# Designing a minibinder against a spider ion transport peptide-like protein

The target is Ion transport peptide-like, from Araneoidea.

Target sequence: MLYRAVLVFMMALQIVSCDPWEDKFESVGCKGKYDKYKMAHLERICDECYELYKEQDIHLDCRSHCFGSGTFFKCMESVALSELRKQQVLHSWDILRRVN

Starting binder sequence: NEEEEEEAEEEFEEDVKLMKKFMKELKKYYENQIKEAGDSISDEEKKERKEHLERIGKRVMEDIKEKAEQN

Co-folded model of the target and the binder:
């Protein structure tokens, strides 16, 4: 009896994700190396972009295809990034999308 | 009407322009990474990075065209 309850409990633990950033990584279609700080970098670009344009479509469009949409590219240009910040964002973008 | 069609055409042209600017920056980023890595990365890894850039460009253009067709 306890043996079956332990197996069900162990299987439930494997199914439940406790990291919301990894859920976001997967839901936006990223297939590279998961890194929550790099996810947060790109999410910040989209959030700052929304504050500039105030269009509801920006939230979804900016993140679509693992931040690989025309909206994300518009956001990169519209958010005034220093060259250092821009290279850091491009690095994060590459890691999240790179297979292997 | 003509105003809506003109606005859609201007949006598509702007998206292509933004995509080209982003791809230029991404190309610079990859070229710098390869240059700074020098001999510390393999020829296979250099080839994979260049092929990745090509796939990105194709995917981004497809996404822009898909958006234009939905509008």
């Amino acid at each position: 009896m306890l043996y079956r309850a332990v197996l069900v409990f162990m299987m439930a633990l494997q199914i439940v994700s406790c990291d919301p950033w990894e859920d976001k990584f997967e839901s936006v279609g990223c297939k590279g190396k998961y890194d929550k700080y790099k996810m947060a970098h790109l999410e910040r670009i989209c959030d700052e972009c929304y504050e500039l344009y105030k269009e509801q479509d920006i939230h979804l469009d900016c993140r679509s295809h693992c931040f690989g949409s025309g909206t994300f590219f518009k956001c990169m240009e519209s958010v005034a990034l220093s060259e250092l910040r821009k290279q850091q964002v491009l690095h994060s973008w590459d890691i999240l999308r790179r297979v292997n | 009407n003509e105003e809506e069609e003109e606005e859609a055409e201007e949006e598509f042209e702007e998206d292509v322009k933004l995509m080209k600017k982003f791809m230029k920056e991404l190309k610079k980023y990859y070229e710098n990474q390869i240059k700074e890595a020098g001999d510390s990365i393999s020829d296979e890894e250099k080839k994979e990075r260049k092929e990745h850039l090509e796939r990105i460009g194709k995917r981004v253009m497809e996404d822009i065209k898909e958006k234009a067709e939905q509008n």

All structures and binding outcomes here come from computed predictions, not from measurements.

1. Replacing D63->F and I64->M leaves the binder's predicted hold on the target far looser than in the starting design. Both sit in the binder's second helix, where D63 rests against the target's loop residue H65 and I64 has no stable contact. The variant cannot be placed reliably on the target. Phenylalanine may be too bulky beside that loop, but methionine could share the blame. The start remains the working design.

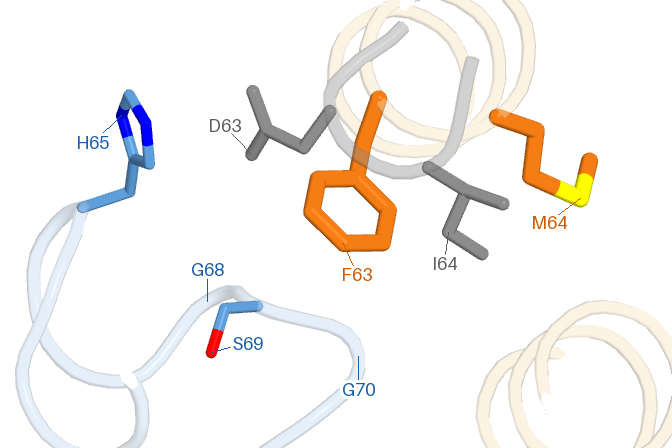
D63->F and I64->M laid onto the earlier pose near target H65, G68 and G70, with old side chains gray, new ones orange and target residues blue. Only one of the repeated predictions is pictured each time, with dashes for its possible hydrogen bonds; the text goes by what most predictions agree on, which may be fewer bonds.

2. Here we model L26->I with D63->G, and the pair appears to impair binding. L26, in the binder's first helix, lies against target W93, while D63 meets target H65. No dependable bound structure emerges. Isoleucine branches closer to the backbone and may fit the tryptophan less well, while glycine removes a side chain and tends to destabilize helices. Either could explain the loss, and neither is kept.

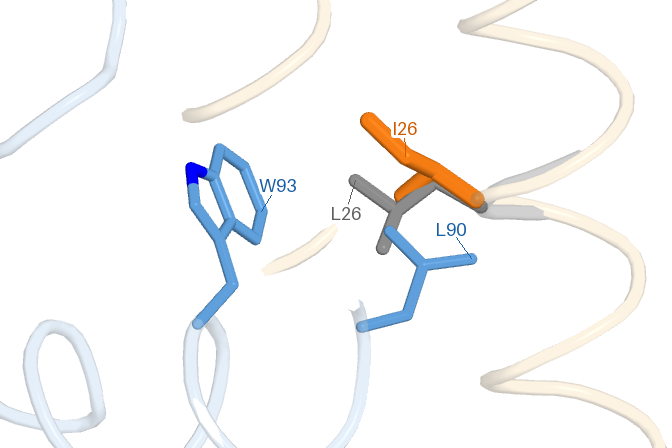
L26->I beside target L90 and W93.

3. The binder is altered by F22->D, and its modeled grip loosens greatly. From the first helix, F22 reaches target F73, L90 and W93, a hydrophobic cluster well suited to an aromatic ring. With aspartate, the binding arrangement becomes uncertain. This lone replacement suggests that F22 is an anchor: a short, charged side chain covers little of that surface and is costly to take out of water. F22 stays.

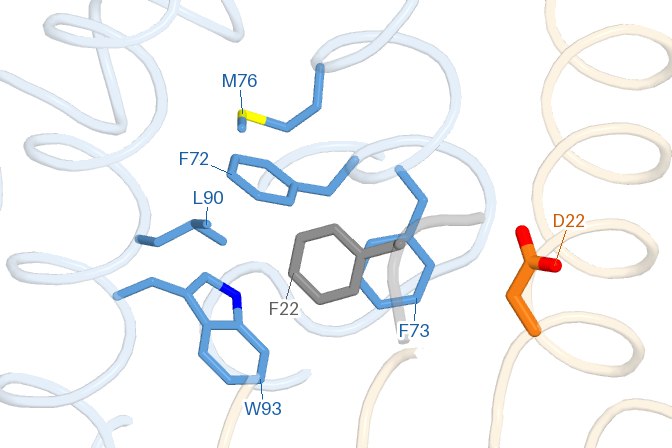
F22->D laid onto the earlier pose among target F72, F73, M76, L90 and W93.

4. With M19->I and Y29->H, predicted affinity falls sharply. Both are in the binder's first helix. M19 only grazes target F73, whereas Y29 lies across target L90, H91 and D94 and hydrogen bonds to H91. The variant has no trustworthy placement. Histidine's shorter reach could sacrifice both the packing and the bond, though the isoleucine may also contribute. The working design is unchanged.

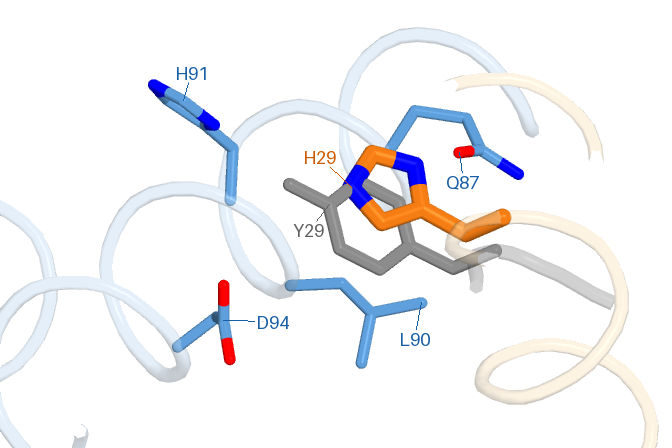
Y29->H near target Q87, L90, H91 and D94.

5. V60->A leaves the computed hold tighter than in the working design. V60, in the second helix, contacts target F73, while alanine just brushes target G68, W93 and R97. The binder shifts as a whole, bringing its D15 against target G70, L18 against F73 and M23 against W93. It gives up the contacts of Y29 with target L90 and I56 with target W93. My reading is that the smaller side chain, which also favors a helix, lets the binder seat itself better. This becomes the working design.

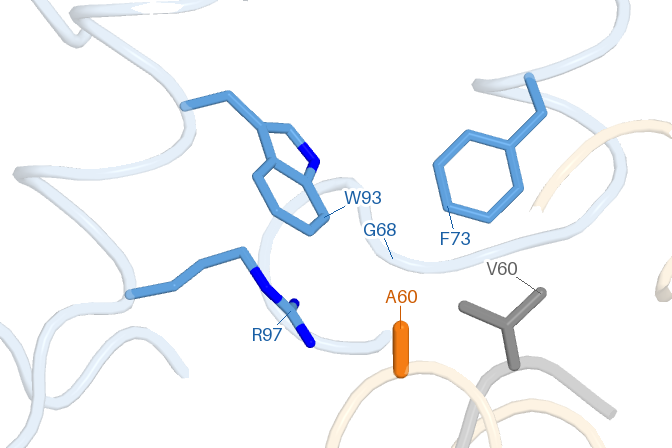
V60->A with target G68, F73, W93 and R97.

6. Next we model A60->M with K67->L, which appears to weaken binding severely. The binder's A60 lightly touches target G68, W93 and R97, and K67, farther along the same helix, skims target T71. The new complex is too uncertain to read for contacts. Methionine plausibly overfills the space at position 60, although the loss of lysine's charge is not tested separately. Both replacements are dropped.

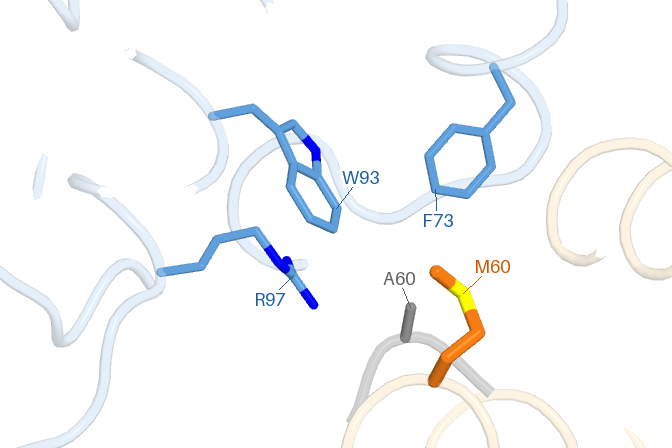
A60->M laid onto the earlier pose near target F73, W93 and R97.

7. The binder receives A60->R and I64->A, and its predicted grip becomes much weaker. A60 makes the same light contacts as before, and I64 grazes target G68 and F73. Again the binder finds no convincing position. Arginine would bring bulk into a tight space and positive charge near target R97, while alanine at 64 removes hydrophobic surface. Crowding at 60 would fit the previous variant too, but neither isolates it. The working design stands.

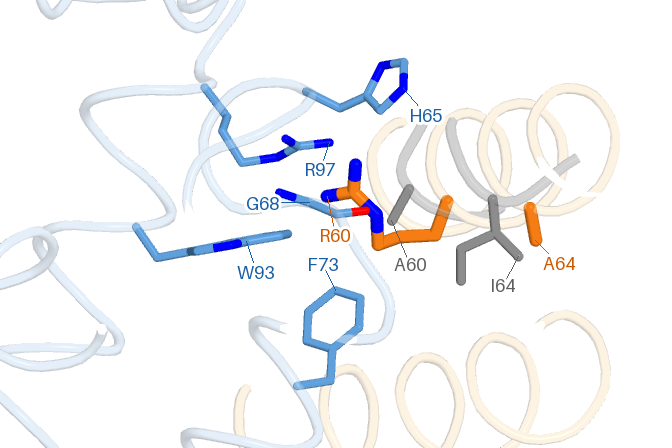
A60->R and I64->A laid onto the earlier pose near target H65, G68, F73, W93 and R97.

8. For L18->A with I56->Q, expected affinity improves. In the first helix, A18 still reaches target F73 and K74, as leucine did. In the second, I56 only skimmed target W93 and D94, whereas Q56 lies against W93 and hydrogen bonds to R97. Glutamine suits such a border, with methylene groups for the ring and an amide for the arginine. The binder's D15 also gains a salt bridge to target K74, and Y29 recovers target L90. Against that, binder E25 approaches the like-charged target E83, and binder Y29, Y30 and H52 lose contacts with target Q87, R98 and D94, respectively. The credit cannot be divided, and both replacements enter the working design.

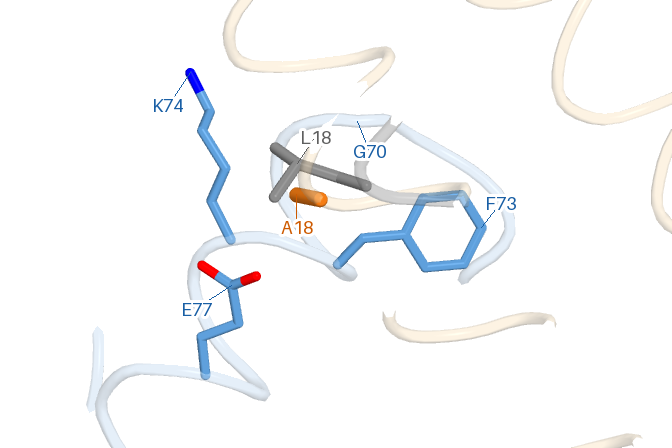
L18->A beside target G70, F73, K74 and E77.

9. D15->L and A18->V leave the modeled hold far looser. The binder's D15 touched target G70 and formed a salt bridge with K74, but leucine makes no lasting contact. Valine at 18, though larger than alanine, no longer sits firmly against target F73 and K74 and merely brushes G70 and F73. Binder M19 loses target F73, and F22 loses target F72 and M76. Binder N32 gains a hydrogen bond to target Q87, while E25 nears the acidic target E77. This end of the first helix seems to be unseated, by the missing charge, the branched valine or both. Neither is kept.

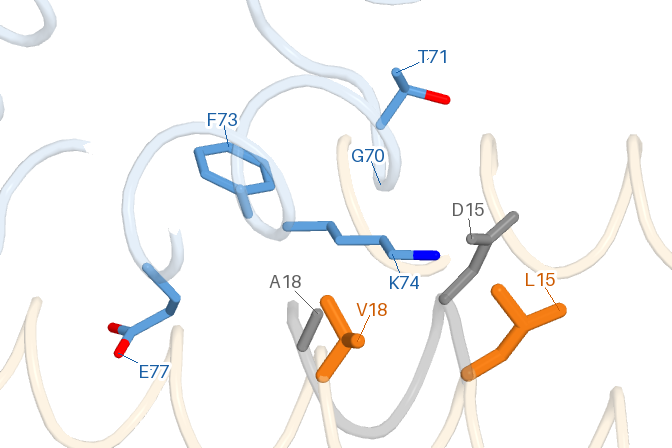
D15->L and A18->V near target G70, T71, F73, K74 and E77.

10. Modeled on its own, R59->D appears to leave binding about the same. R59, in the binder's second helix, puts a positive charge near target R97. Aspartate removes that clash but forms no persistent contact, perhaps because it is too short to reach. Relieving the repulsion is apparently not enough, and the working design keeps R59.

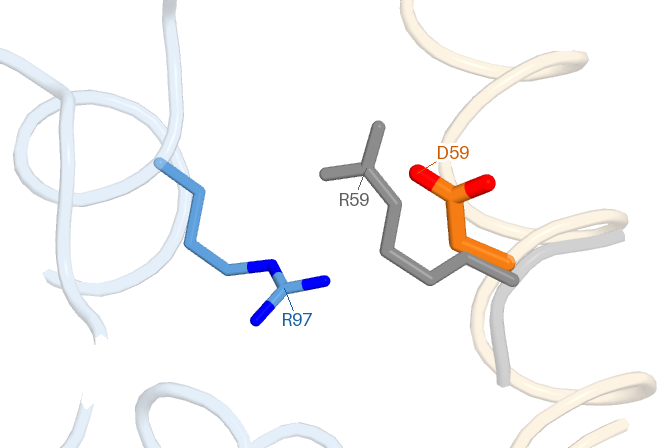
R59->D near target R97.

11. The binder is changed by M19->N and I64->V, and its computed grip slackens greatly. Asparagine still touches target F73, as M19 did, but presents a polar amide to the aromatic ring. I64, which now rests against target G70, becomes a shorter valine that hardly reaches it. Binder K67 also comes near the like-charged target K74. These modest changes could add up to poorer packing, though they do not clearly explain so large a loss. The variant is set aside.

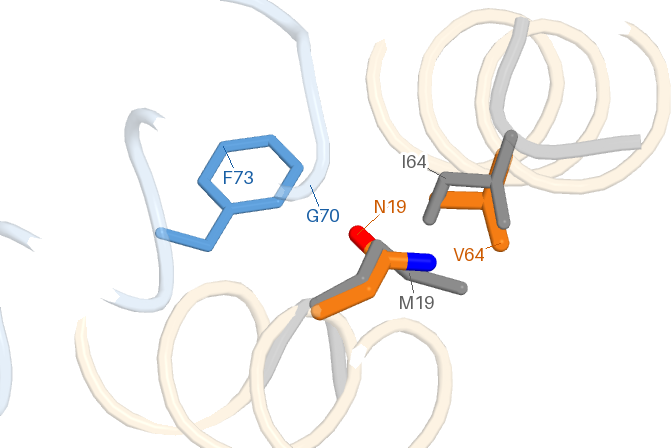
M19->N and I64->V beside target G70 and F73.

12. With A60->G, predicted affinity worsens. In the working design, the binder's A60 now sits against target F73, and glycine loses that contact. Binder E25 moves away from target E83, but easing that repulsion evidently does not compensate. Since alanine beats both valine and glycine, a single methyl group seems to offer the best balance of contact, room and helix stability. A60 stays.

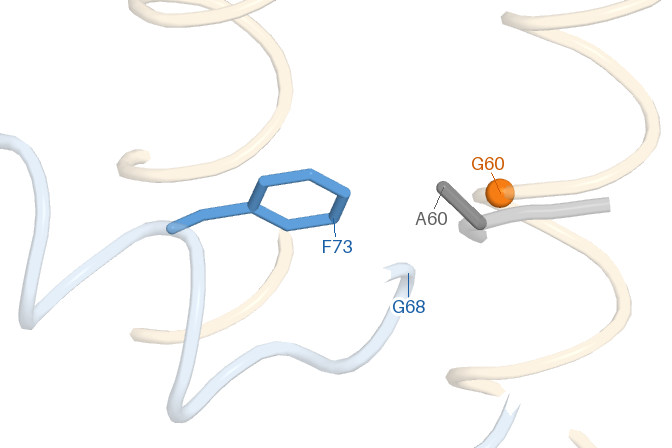
A60->G near target G68 and F73.

13. D39->G and H52->E leave the predicted hold tighter. Position 39 lies in the binder's loop and has no regular target contact with either residue. In the second helix, H52 rested against target R98, while E52 lacks that contact and sits near the like-charged target D94. Elsewhere, binder Y29 gains contact with target Q87, and N32 hydrogen bonds to it. The contacts at the replaced positions do not explain the improvement. Glycine may ease the turn, or glutamate may suit the nearby target arginines, but these are guesses. Both replacements join the working design.

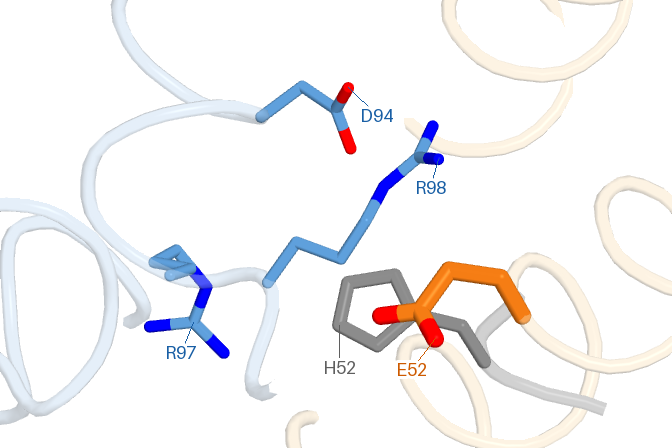
H52->E near target D94, R97 and R98.

14. We now model M19->I with R59->L, and binding appears to suffer badly. Isoleucine keeps the contact with target F73, and leucine ends the repulsion from target R97 without finding a partner. Binder E25 gains contact with target K86, but D15 loses target G70, A18 loses target F73, and K21 loses its salt bridge to target E77. Those losses cluster around binder position 19, so I suspect that branched isoleucine fits less well than flexible methionine. Leucine's part remains untested, and both are discarded.

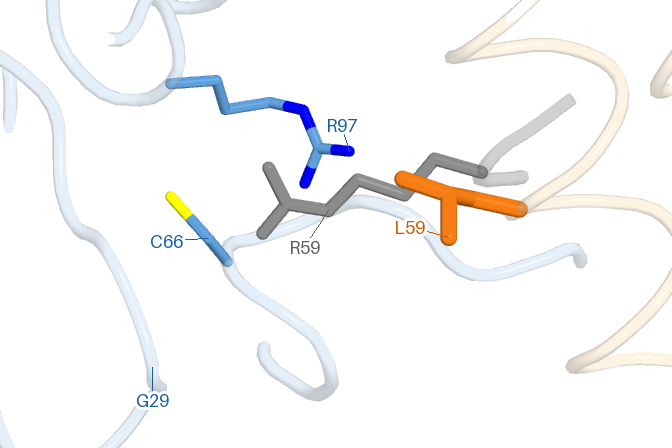
R59->L near target G29, C66 and R97.

15. The binder takes R59->E and D63->N, and its modeled grip tightens. E59 turns the repulsion from target R97 into a salt bridge, presumably because it reaches one methylene farther than aspartate. N63 keeps the contact with target H65 and adds hydrogen bonds to that residue and to the backbone of target G68. Its amide can donate hydrogen bonds, which a charged aspartate cannot. Binder E25 gains contact with target L90, while Y29 and N32 let go of target Q87. Either replacement or both may be responsible, and the pair is carried into the working design.

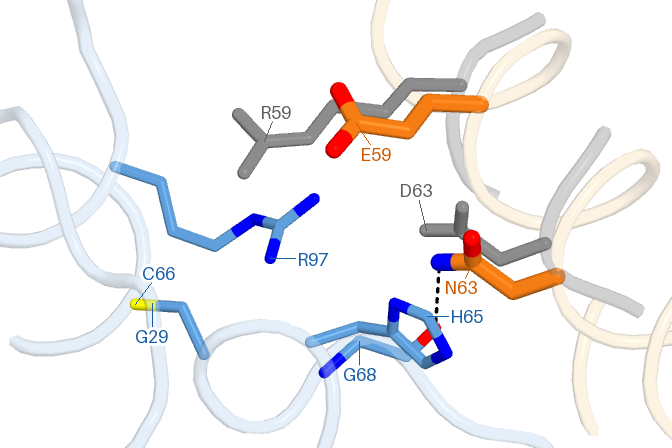
R59->E and D63->N with target G29, H65, C66, G68 and R97.

16. For F22->Y with E66->N, expected affinity drops steeply. The binder's F22 is by now surrounded by target F72, F73, M76, L90 and W93, whereas E66, in the second helix, only brushes target H65. No reliable complex is obtained. Tyrosine's hydroxyl probably lacks room or a polar partner in this pocket, in keeping with the result for aspartate, although E66->N may contribute. Neither is kept.

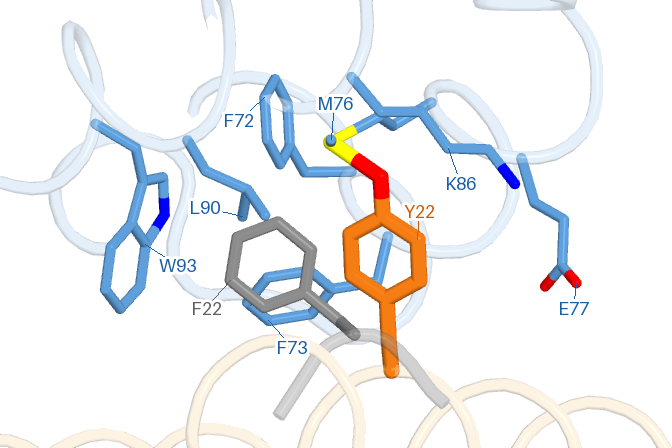
F22->Y among target F72, F73, M76, E77, K86, L90 and W93.

The best design overall is variant 15, which carries L18->A, D39->G, H52->E, I56->Q, R59->E, V60->A and D63->N. It is predicted to bind far better than the start, and its interface is modeled with confidence.

Final binder sequence: NEEEEEEAEEEFEEDVKAMKKFMKELKKYYENQIKEAGGSISDEEKKERKEELERQGKEAMENIKEKAEQN

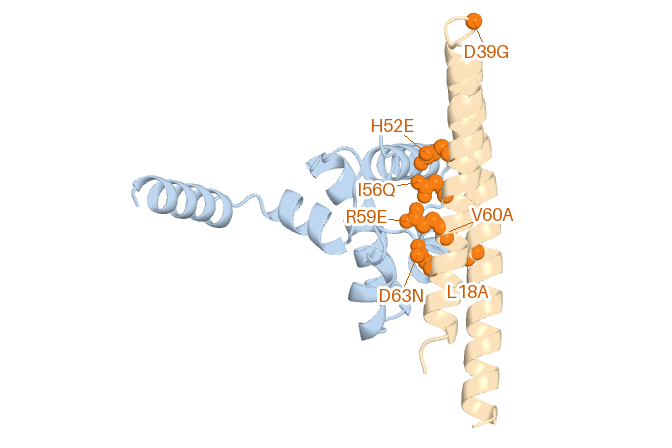
The final complex, with the target pale blue, the binder pale orange and side chains that differ from the start as orange spheres.

Against this target, the predictions favor a binder that covers the hydrophobic patch around target F73, L90 and W93. Binder F22 is the central anchor, supported by methionine at 19, leucine at 26 and isoleucine at 64. Alanine is favored at 60, where glycine and valine each do worse, and it also serves at 18.

Around that core, the predictions favor polar side chains long enough to reach a partner. Binder D15, K21, E25, E59 and K67 form salt bridges with target K74, E77, K86, R97 and D61, respectively. Binder Y29 and Y30 hydrogen bond to target H91 and D94, Q56 bridges target W93 and R97, and N63 engages the target loop at H65 and G68. Some like-charge neighbors are tolerated, since binder E25, R49 and E52 remain near target E83, R98 and D94.

The predictions argue most directly against aspartate at binder position 22 and against removing the methyl group at 60. On the weaker evidence of paired replacements, they also argue against a hydroxyl at 22, bulk at 60 or 63, replacing M19 or Y29, and giving up the acid at 15.